The surface that the binder covered on the target, a Secretion system C-terminal sorting domain-containing protein from Cesiribacter andamanensis, was built from strands and the loops beside them. The structures and the outcomes below were all computed, not measured, and experiments might disagree with them.

Target sequence: MSVFPNPADGELNIEIDETTLKVKDGLLAGFEIHLYNNSNELVYSKKEVRNKLTIPVKQLPNGIYHLHFLHPTGSQVRHVIIQH

Starting binder sequence: SPADDARETLAIMKKNFAIVKKIAKKKTKKARKLVKEAEAALKDLEALVKKLEKVKDEEKAEAMLDEVENQAYDLYKQYMEVLNA

The two are predicted to dock like this:
Amino acid sequence: MSVFPNPADGELNIEIDETTLKVKDGLLAGFEIHLYNNSNELVYSKKEVRNKLTIPVKQLPNGIYHLHFLHPTGSQVRHVIIQH
Amino acid sequence: SPADDARETLAIMKKNFAIVKKIAKKKTKKARKLVKEAEAALKDLEALVKKLEKVKDEEKAEAMLDEVENQAYDLYKQYMEVLNA
Repeated sequence: MSVFPNPADGELNIEIDETTLKVKDGLLAGFEIHLYNNSNELVYSKKEVRNKLTIPVKQLPNGIYHLHFLHPTGSQVRHVIIQH
Repeated sequence: SPADDARETLAIMKKNFAIVKKIAKKKTKKARKLVKEAEAALKDLEALVKKLEKVKDEEKAEAMLDEVENQAYDLYKQYMEVLNA
């Protein structure tokens, strides 16, 4: 999972390799993205079936955030810096 | 654009449906019945995408894109029900 730019200002891009999203028989599985602030408060969530998405972060305060990727094959976490 | 994203979502769901339909032919009668329900939902999703393509208001298009993506995720869950039937 690629998350960029880091630091992010206006938007945060997420690109996932299609092989990561494939489950049995080549089906592309849906997933969820959760973004938490440094106080572990959920500030953004999205259910998605596409391997590329953009999160608008222009109105989020500066700080360190936790991006969670939730998928049937496993979860991933990335630390992201938002700085305007 | 919202329309481009909606088209990409629809294309993914159509590709997934082809896989699910092929697998379901070798499964239970329940699985084949669930495929028919999923096909109807896919047609509803396609109709929604076509409506979004005609929307000129950016805020309305973004709201419709959210609905497209939510329906697509629900349809993905229907596809998994077919595979698990």

This surface had a greasy part, formed by the target's Val23, Leu27, Leu28, Phe31 and Val49, and a charged part, where Lys46, Lys47 and Arg50 lay near Glu32 and Glu48. The starting binder, a minibinder of 85 residues, met it with helices 1 and 3. On helix 1, Asp5 formed a salt bridge with the target's Arg50, and Asn16 hydrogen-bonded to the backbone of Leu28. On helix 3, Asp66 and Glu69 paired with Lys46, while Tyr73 and Tyr76 lay against the loop at Ala29 and Gly30. Each design below was compared with the running best, which at first was this binder.

## Design 1: Glu8 to Phe, Ile19 to Thr, Ala72 to Gln

For Glu8 to Phe, Ile19 to Thr and Ala72 to Gln together, the model expected binding to fall sharply, and the running best stood. The original side chains had rested against the target's Arg50, Asp25 and Val49 respectively. The new ones could not be placed reliably. Phe8 could not offer Arg50 a negative charge, which may have contributed, but the three substitutions were not separated.

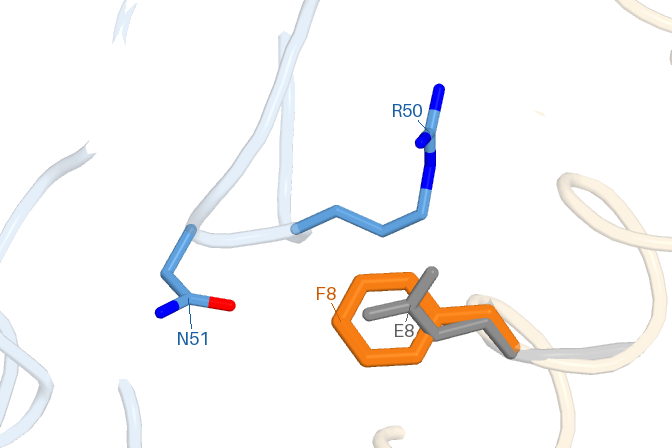
Close-up of Glu8 to Phe laid onto the earlier design's pose, with the old side chain in gray, the new one in orange and the target's Arg50 and Asn51 in blue. Dashes in these pictures mark polar contacts in a single prediction; the description keeps to bonds found in a majority of the models.

## Design 2: Asn16 to Phe

By the model's reckoning, the Asn16 to Phe variant was a far weaker binder than the running best, which was kept. Asn16, on helix 1, had touched the target's Leu27 and hydrogen-bonded to the backbone of Leu28. No trustworthy placement emerged for Phe16. Its side chain cannot form such a hydrogen bond, a likely part of the loss.

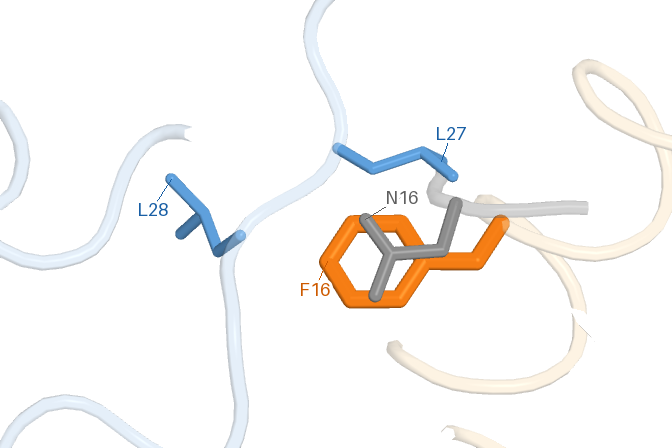
Close-up of Asn16 to Phe beside the target's Leu27 and Leu28.

## Design 3: Asn16 to Glu, Ile19 to Lys, Asp66 to Thr

Binding was evaluated for Asn16 to Glu, Ile19 to Lys and Asp66 to Thr, which were predicted to neither help nor hurt, so the running best was unchanged. Glu16 kept the hydrogen bond to the backbone of the target's Leu28, and Lys19 gained one to the backbone of Gly26. Thr66 lost the salt bridge with Lys46, and Glu69 also drew away from that lysine. Tyr73 newly hydrogen-bonded to the target's Glu32. The gains and losses may simply have offset one another.

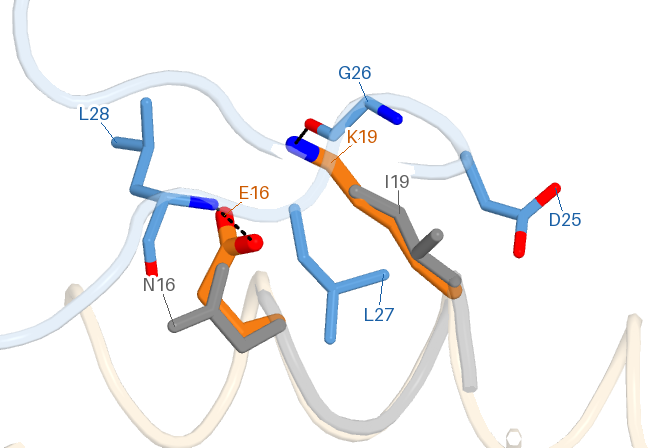
Close-up of Asn16 to Glu and Ile19 to Lys, with the target's Asp25, Gly26, Leu27 and Leu28.

## Design 4: Met13 to Phe

For Met13 to Phe, the model expected binding to fall, and the substitution was dropped. Met13 had lain against the target's Val49 from helix 1, whereas Phe13 had no dependable position. The rigid aromatic ring may have suited this spot less well than methionine's flexible chain.

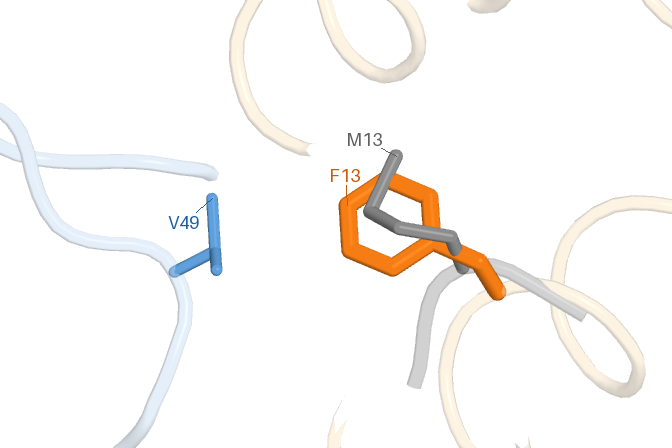
Close-up of Met13 to Phe beside the target's Val49.

## Design 5: Ile19 to Leu, Val35 to Ala, Asp66 to Glu

By the model's reckoning, the variant with Ile19 to Leu, Val35 to Ala and Asp66 to Glu was about as good a binder as the running best, which stayed in place. Leu19 made only marginal contact with the target's Asp25, Gly26 and Leu27, and Glu66 only grazed Lys46 where Asp66 had formed a salt bridge. Position 35, on helix 2, had no steady contact before or after. Glu8 gained a salt bridge with Arg50, which may have compensated.

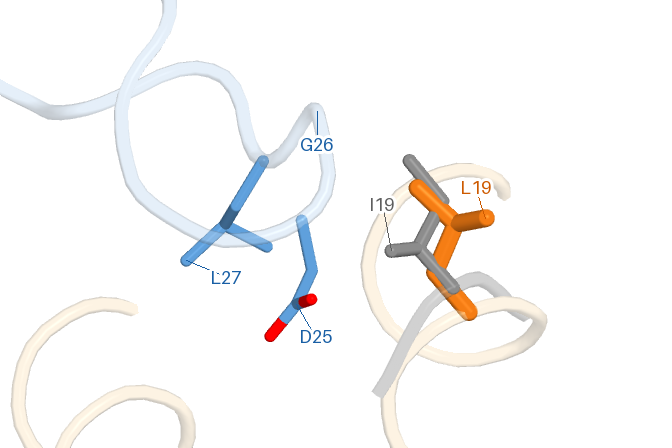
Close-up of Ile19 to Leu, with the target's Asp25, Gly26 and Leu27.

## Design 6: Thr9 to Tyr, Met13 to Tyr

Binding was evaluated for Thr9 to Tyr and Met13 to Tyr, which were predicted to hurt it badly, and neither was carried forward. Thr9 had hydrogen-bonded to the target's Arg50, and Met13 had touched Val49. The contacts of the two tyrosines could not be read with confidence. Two bulky rings on the same helix may have crowded the interface, though their effects cannot be told apart.

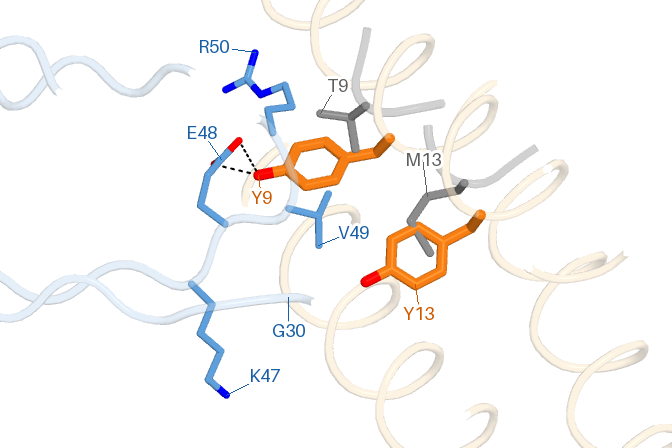
Close-up of Thr9 to Tyr and Met13 to Tyr, with the target's Gly30, Lys47, Glu48, Val49 and Arg50.

## Design 7: Asn84 to Glu

For Asn84 to Glu, the model expected binding to hold, and the running best was retained. Asn84, near the end of helix 3, had made only slight contact with the target's Lys24. Glu84 made no steady contact at all, despite carrying the opposite charge. The position probably contributed little to begin with.

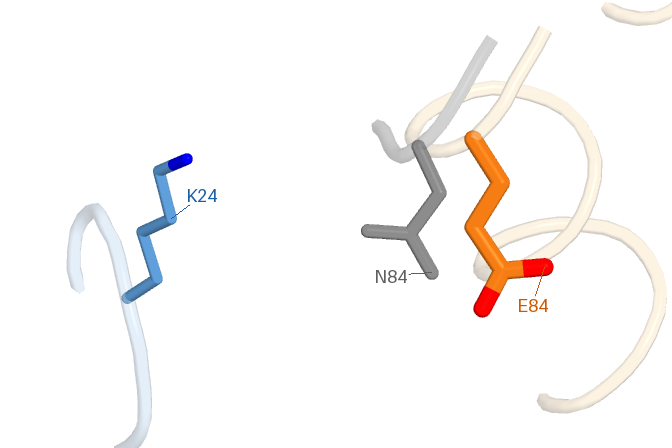
Close-up of Asn84 to Glu near the target's Lys24.

## Design 8: Glu69 to Trp

By the model's reckoning, the Glu69 to Trp variant was a far weaker binder than the running best and was set aside. Glu69, on helix 3, had formed salt bridges with the target's Lys46 and Arg50, although it also sat near the like-charged Glu48. Trp69 could not be positioned with any certainty. Its side chain is much larger, and was probably too bulky here.

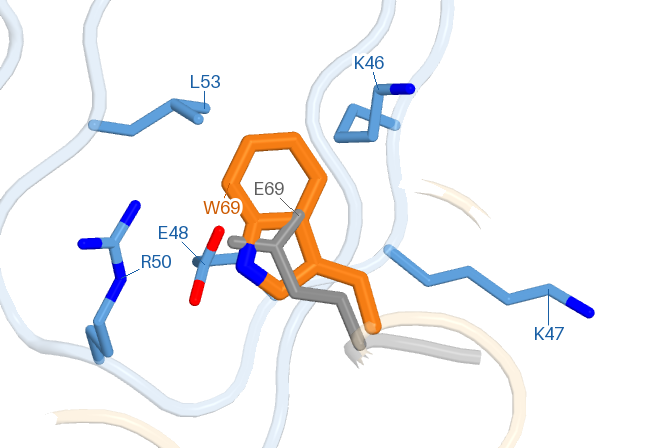
Close-up of Glu69 to Trp, with the target's Lys46, Lys47, Glu48, Arg50 and Leu53.

## Design 9: Val20 to Ala, Ala72 to Leu, Tyr73 to Lys

Binding was evaluated for Val20 to Ala, Ala72 to Leu and Tyr73 to Lys, which were predicted to hurt it, so the running best remained. Val20 had made slight contact with the target's Leu27, Ala72 had met Val49, and Tyr73 had covered Gly30, Phe31 and Lys47. The replacements' contacts were too uncertain to describe. Lys73 would have brought a positive charge towards Lys47, a plausible but unisolated cause.

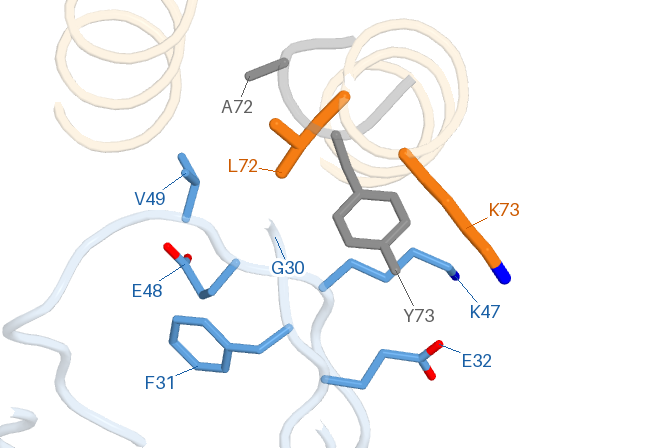
Close-up of Tyr73 to Lys and Ala72 to Leu, with the target's Gly30, Phe31, Glu32, Lys47, Glu48 and Val49.

## Design 10: Glu8 to Asp, Asn16 to Trp, Ala72 to Val

For Glu8 to Asp, Asn16 to Trp and Ala72 to Val, the model expected binding to fall sharply, and none was kept. The old residues had contacted the target's Arg50, Leu27 with Leu28, and Val49. None of the new contacts could be trusted. Trp16 was again a large aromatic at the position where Phe alone had been predicted to do great harm, so it is a reasonable suspect.

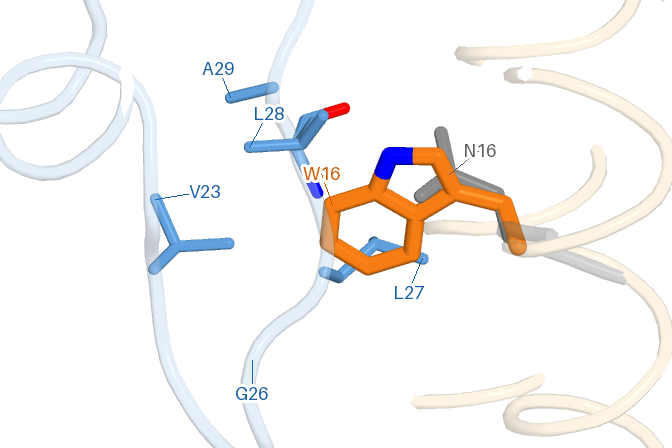
Close-up of Asn16 to Trp laid onto the earlier design's pose, with the target's Val23, Gly26, Leu27, Leu28 and Ala29.

## Design 11: Val20 to Leu, Glu69 to Asp

By the model's reckoning, the variant with Val20 to Leu and Glu69 to Asp was a stronger binder than the running best, and it took over that role. Asp69 kept the salt bridges with the target's Lys46 and Arg50, while Leu20 had no steady contact. Thr9 reached Val49 and Tyr73 hydrogen-bonded to Glu32, but Asp66 lost its salt bridge with Lys46. These mixed changes do not clearly explain the gain, nor show which substitution produced it.

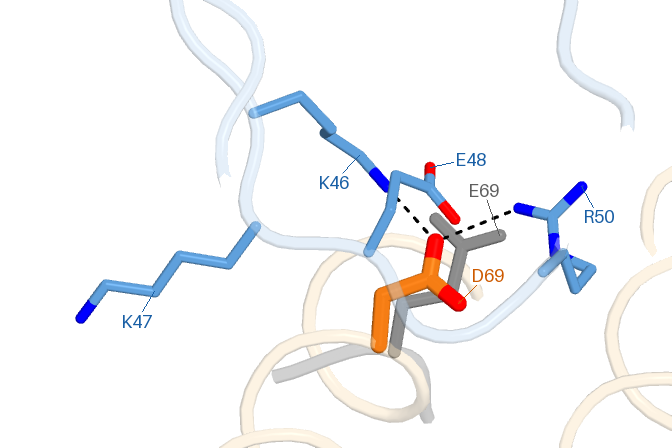
Close-up of Glu69 to Asp, with the target's Lys46, Lys47, Glu48 and Arg50.

## Design 12: Asn16 to Glu, Asp66 to Lys

Binding was evaluated for Asn16 to Glu and Asp66 to Lys, which were predicted to hurt it, and the running best held its place. Glu16 again kept the hydrogen bond to the backbone of the target's Leu28. Lys66 had no steady contact, and Thr9 lost its hold on Arg50, although Met80 gained contact with Val23 and Leu27. Repulsion between Lys66 and the target's Lys46 may have mattered.

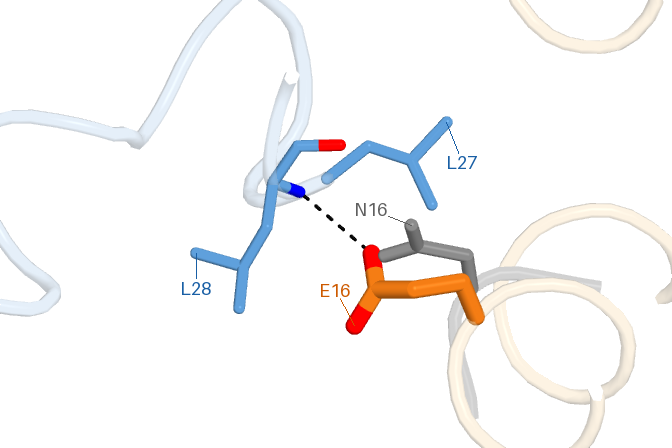
Close-up of Asn16 to Glu beside the target's Leu27 and Leu28.

## Design 13: Leu20 to Ile, Ala72 to Gly, Tyr73 to His

For Leu20 to Ile, Ala72 to Gly and Tyr73 to His, the model expected binding to fall, and all three were dropped. Ile20 gained contact with the target's Leu27, and Asp66 recovered its salt bridge with Lys46. Gly72, however, only skimmed Val49, and His73 exchanged the hydrogen bond to Glu32 for one to the backbone of Phe31. The smaller His73 may have filled the site less well than tyrosine, but the substitutions were not tested apart.

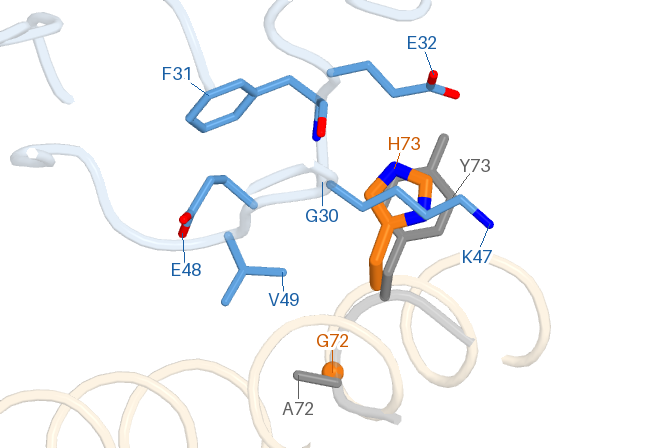
Close-up of Tyr73 to His and Ala72 to Gly, with the target's Gly30, Phe31, Glu32, Lys47, Glu48 and Val49.

## Design 14: Tyr73 to Ser, Tyr79 to Gln

By the model's reckoning, the variant with Tyr73 to Ser and Tyr79 to Gln was a weaker binder than the running best, which was kept. Ser73 retained only a faint contact with the target's Lys47, losing Gly30, Phe31 and Glu32, and Gln79 lost most of Tyr79's contact with Leu27. Serine was probably too small to replace the tyrosine ring, though Gln79 may share the blame.

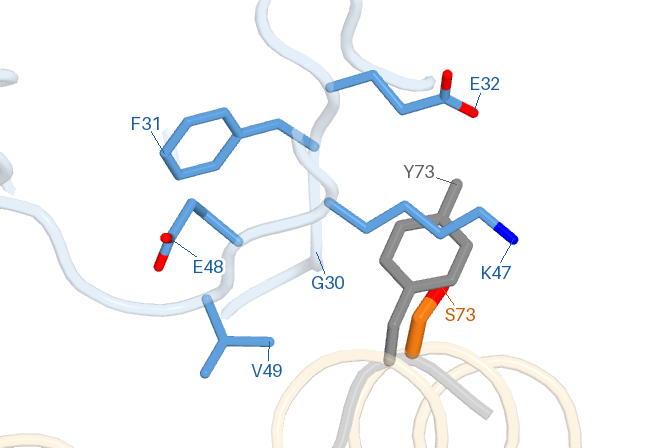
Close-up of Tyr73 to Ser, with the target's Gly30, Phe31, Glu32, Lys47, Glu48 and Val49.

## Design 15: Ile12 to Met, Leu65 to Asp

Binding was evaluated for Ile12 to Met and Leu65 to Asp, which were predicted to neither help nor hurt, so neither was carried forward. Met12 left the target's Arg50 for loose contacts with Glu18, Leu28, Val49 and Asn51, and Asp65 had no steady contact. Glu8 and Lys15 gained salt bridges with the target's Arg50 and Glu18, but Asp69 lost its own with Arg50. Such exchanges of charge pairs may have balanced out.

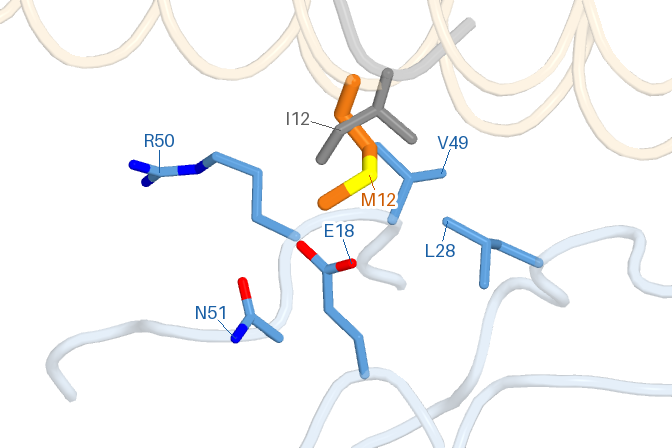
Close-up of Ile12 to Met, with the target's Glu18, Leu28, Val49, Arg50 and Asn51.

## Design 16: Ile12 to Met, Asp69 to Thr, Leu83 to Asn

For Ile12 to Met, Asp69 to Thr and Leu83 to Asn, the model expected binding to rise, and the trio became part of the running best. Met12 lay against the target's Glu18 and Asn51, and Asn83 kept Leu83's contact with Leu27. Thr69 gave up two salt bridges but still touched Lys46. It also removed a negative charge from beside Glu48, which may have helped, though no substitution was isolated.

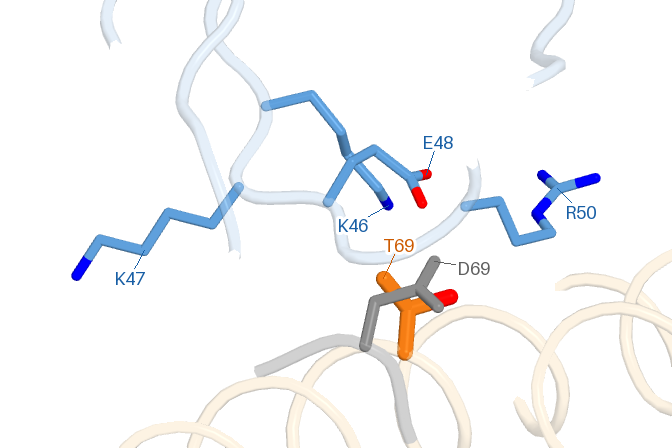
Close-up of Asp69 to Thr, with the target's Lys46, Lys47, Glu48 and Arg50.

## Design 17: Tyr76 to Leu

By the model's reckoning, the Tyr76 to Leu variant was a stronger binder than the running best and replaced it. Tyr76 had touched the target's Ala29 and Gly30, whereas Leu76 met Leu28, Ala29 and Val49. Met12 and Ala72 also reached Val49, while Thr9 lost Arg50 and Met13 lost Val49. As the only substitution made, it can take the credit, probably because a nonpolar side chain suits these greasy neighbors.

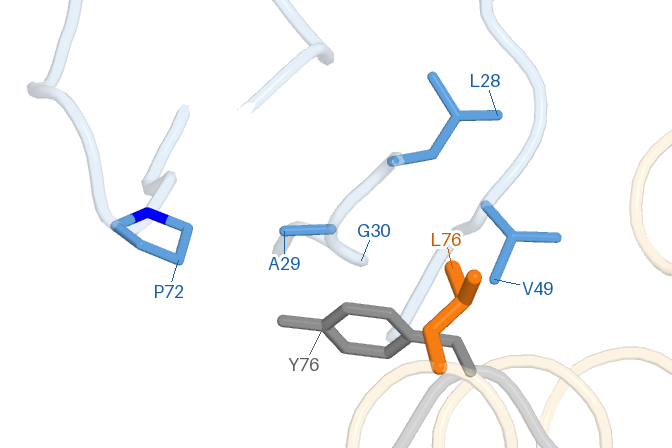
Close-up of Tyr76 to Leu, with the target's Leu28, Ala29, Gly30, Val49 and Pro72.

## Design 18: Asn16 to Glu, Asn83 to Leu

Binding was evaluated for Asn16 to Glu and Asn83 to Leu, which were predicted to neither help nor hurt, and the running best stayed as it was. Glu16 reproduced Asn16's contacts with the target's Leu27 and Leu28. Leu83 kept Leu27 but lost a hydrogen bond to Asp25, and Leu20 drew away from Leu27. Glu16's polar side chain probably served much as asparagine's had.

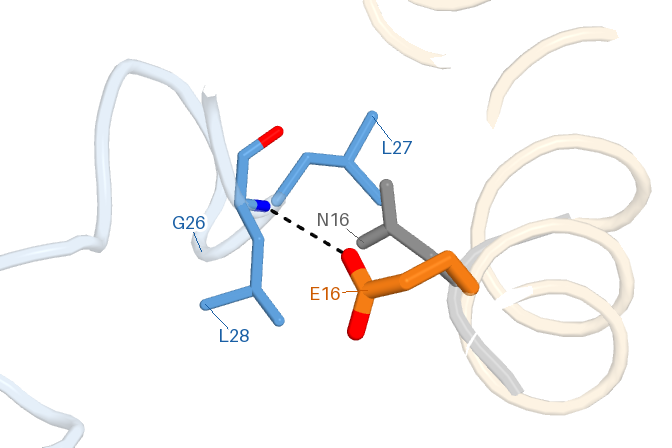
Close-up of Asn16 to Glu, with the target's Gly26, Leu27 and Leu28.

## Design 19: Asn16 to Lys, Tyr73 to Leu

For Asn16 to Lys and Tyr73 to Leu, the model expected binding to fall sharply, and both were rejected. Asn16 had held the backbone of the target's Leu28, and Tyr73 had covered Gly30, Phe31, Lys47 and Val49 while hydrogen-bonding to Glu32. Neither new side chain settled into a credible arrangement. Leu73 could not have formed that hydrogen bond, which may explain part of the fall.

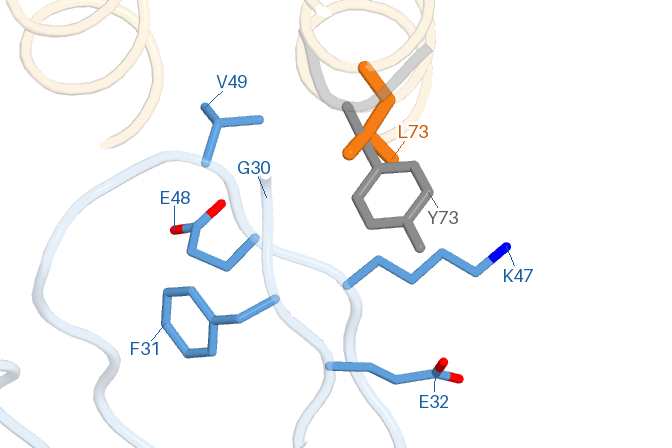
Close-up of Tyr73 to Leu, with the target's Gly30, Phe31, Glu32, Lys47, Glu48 and Val49.

The overall best was therefore the Tyr76 to Leu design, predicted to bind far more strongly than the starting binder. It carried Ile12 to Met, Val20 to Leu, Glu69 to Thr, Tyr76 to Leu and Leu83 to Asn.

Final binder sequence: SPADDARETLAMMKKNFAILKKIAKKKTKKARKLVKEAEAALKDLEALVKKLEKVKDEEKAEAMLDEVTNQAYDLLKQYMEVNNA

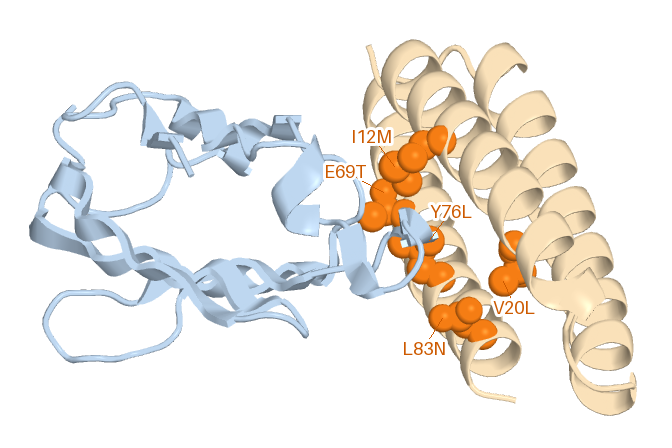
The whole final complex, with the target in pale blue, the binder in pale orange and the side chains that differ from the start as orange spheres.

## What this target wants from a binder

The predictions favored a nonpolar side chain at binder position 76, where leucine met the target's Leu28, Ala29 and Val49; this was the clearest lesson, because the substitution was tested alone. Position 73 appeared to need tyrosine, which covered Gly30, Phe31, Lys47 and Val49 and hydrogen-bonded to Glu32. Lysine, histidine, serine and leucine all appeared there in weaker designs, though always with other substitutions.

Position 16 favored a modest polar side chain that could hydrogen-bond to the backbone of Leu28. Asparagine served, and glutamate was tolerated in two of its three combinations; the third also carried Asp66 to Lys. Phenylalanine alone was predicted to be very harmful, and tryptophan and lysine appeared only in much weaker combinations.

Position 69 favored a small side chain: aspartate and then threonine came with gains, each in company, whereas tryptophan alone was strongly disfavored. Alanine was the safest choice at position 72, against Val49, since glycine, valine, leucine and glutamine all came in weaker combinations. Methionine was preferred to phenylalanine at position 13, although it no longer touched the target in the final design.

Acidic residues at positions 5, 8 and 66 suited the target's Arg50 and Lys46. Losing the charge at 66 was tolerated in one combination, but reversing it accompanied a loss. Above all, the predictions advised against large aromatic rings at positions 13, 16 and 69, and against giving up the tyrosine at 73.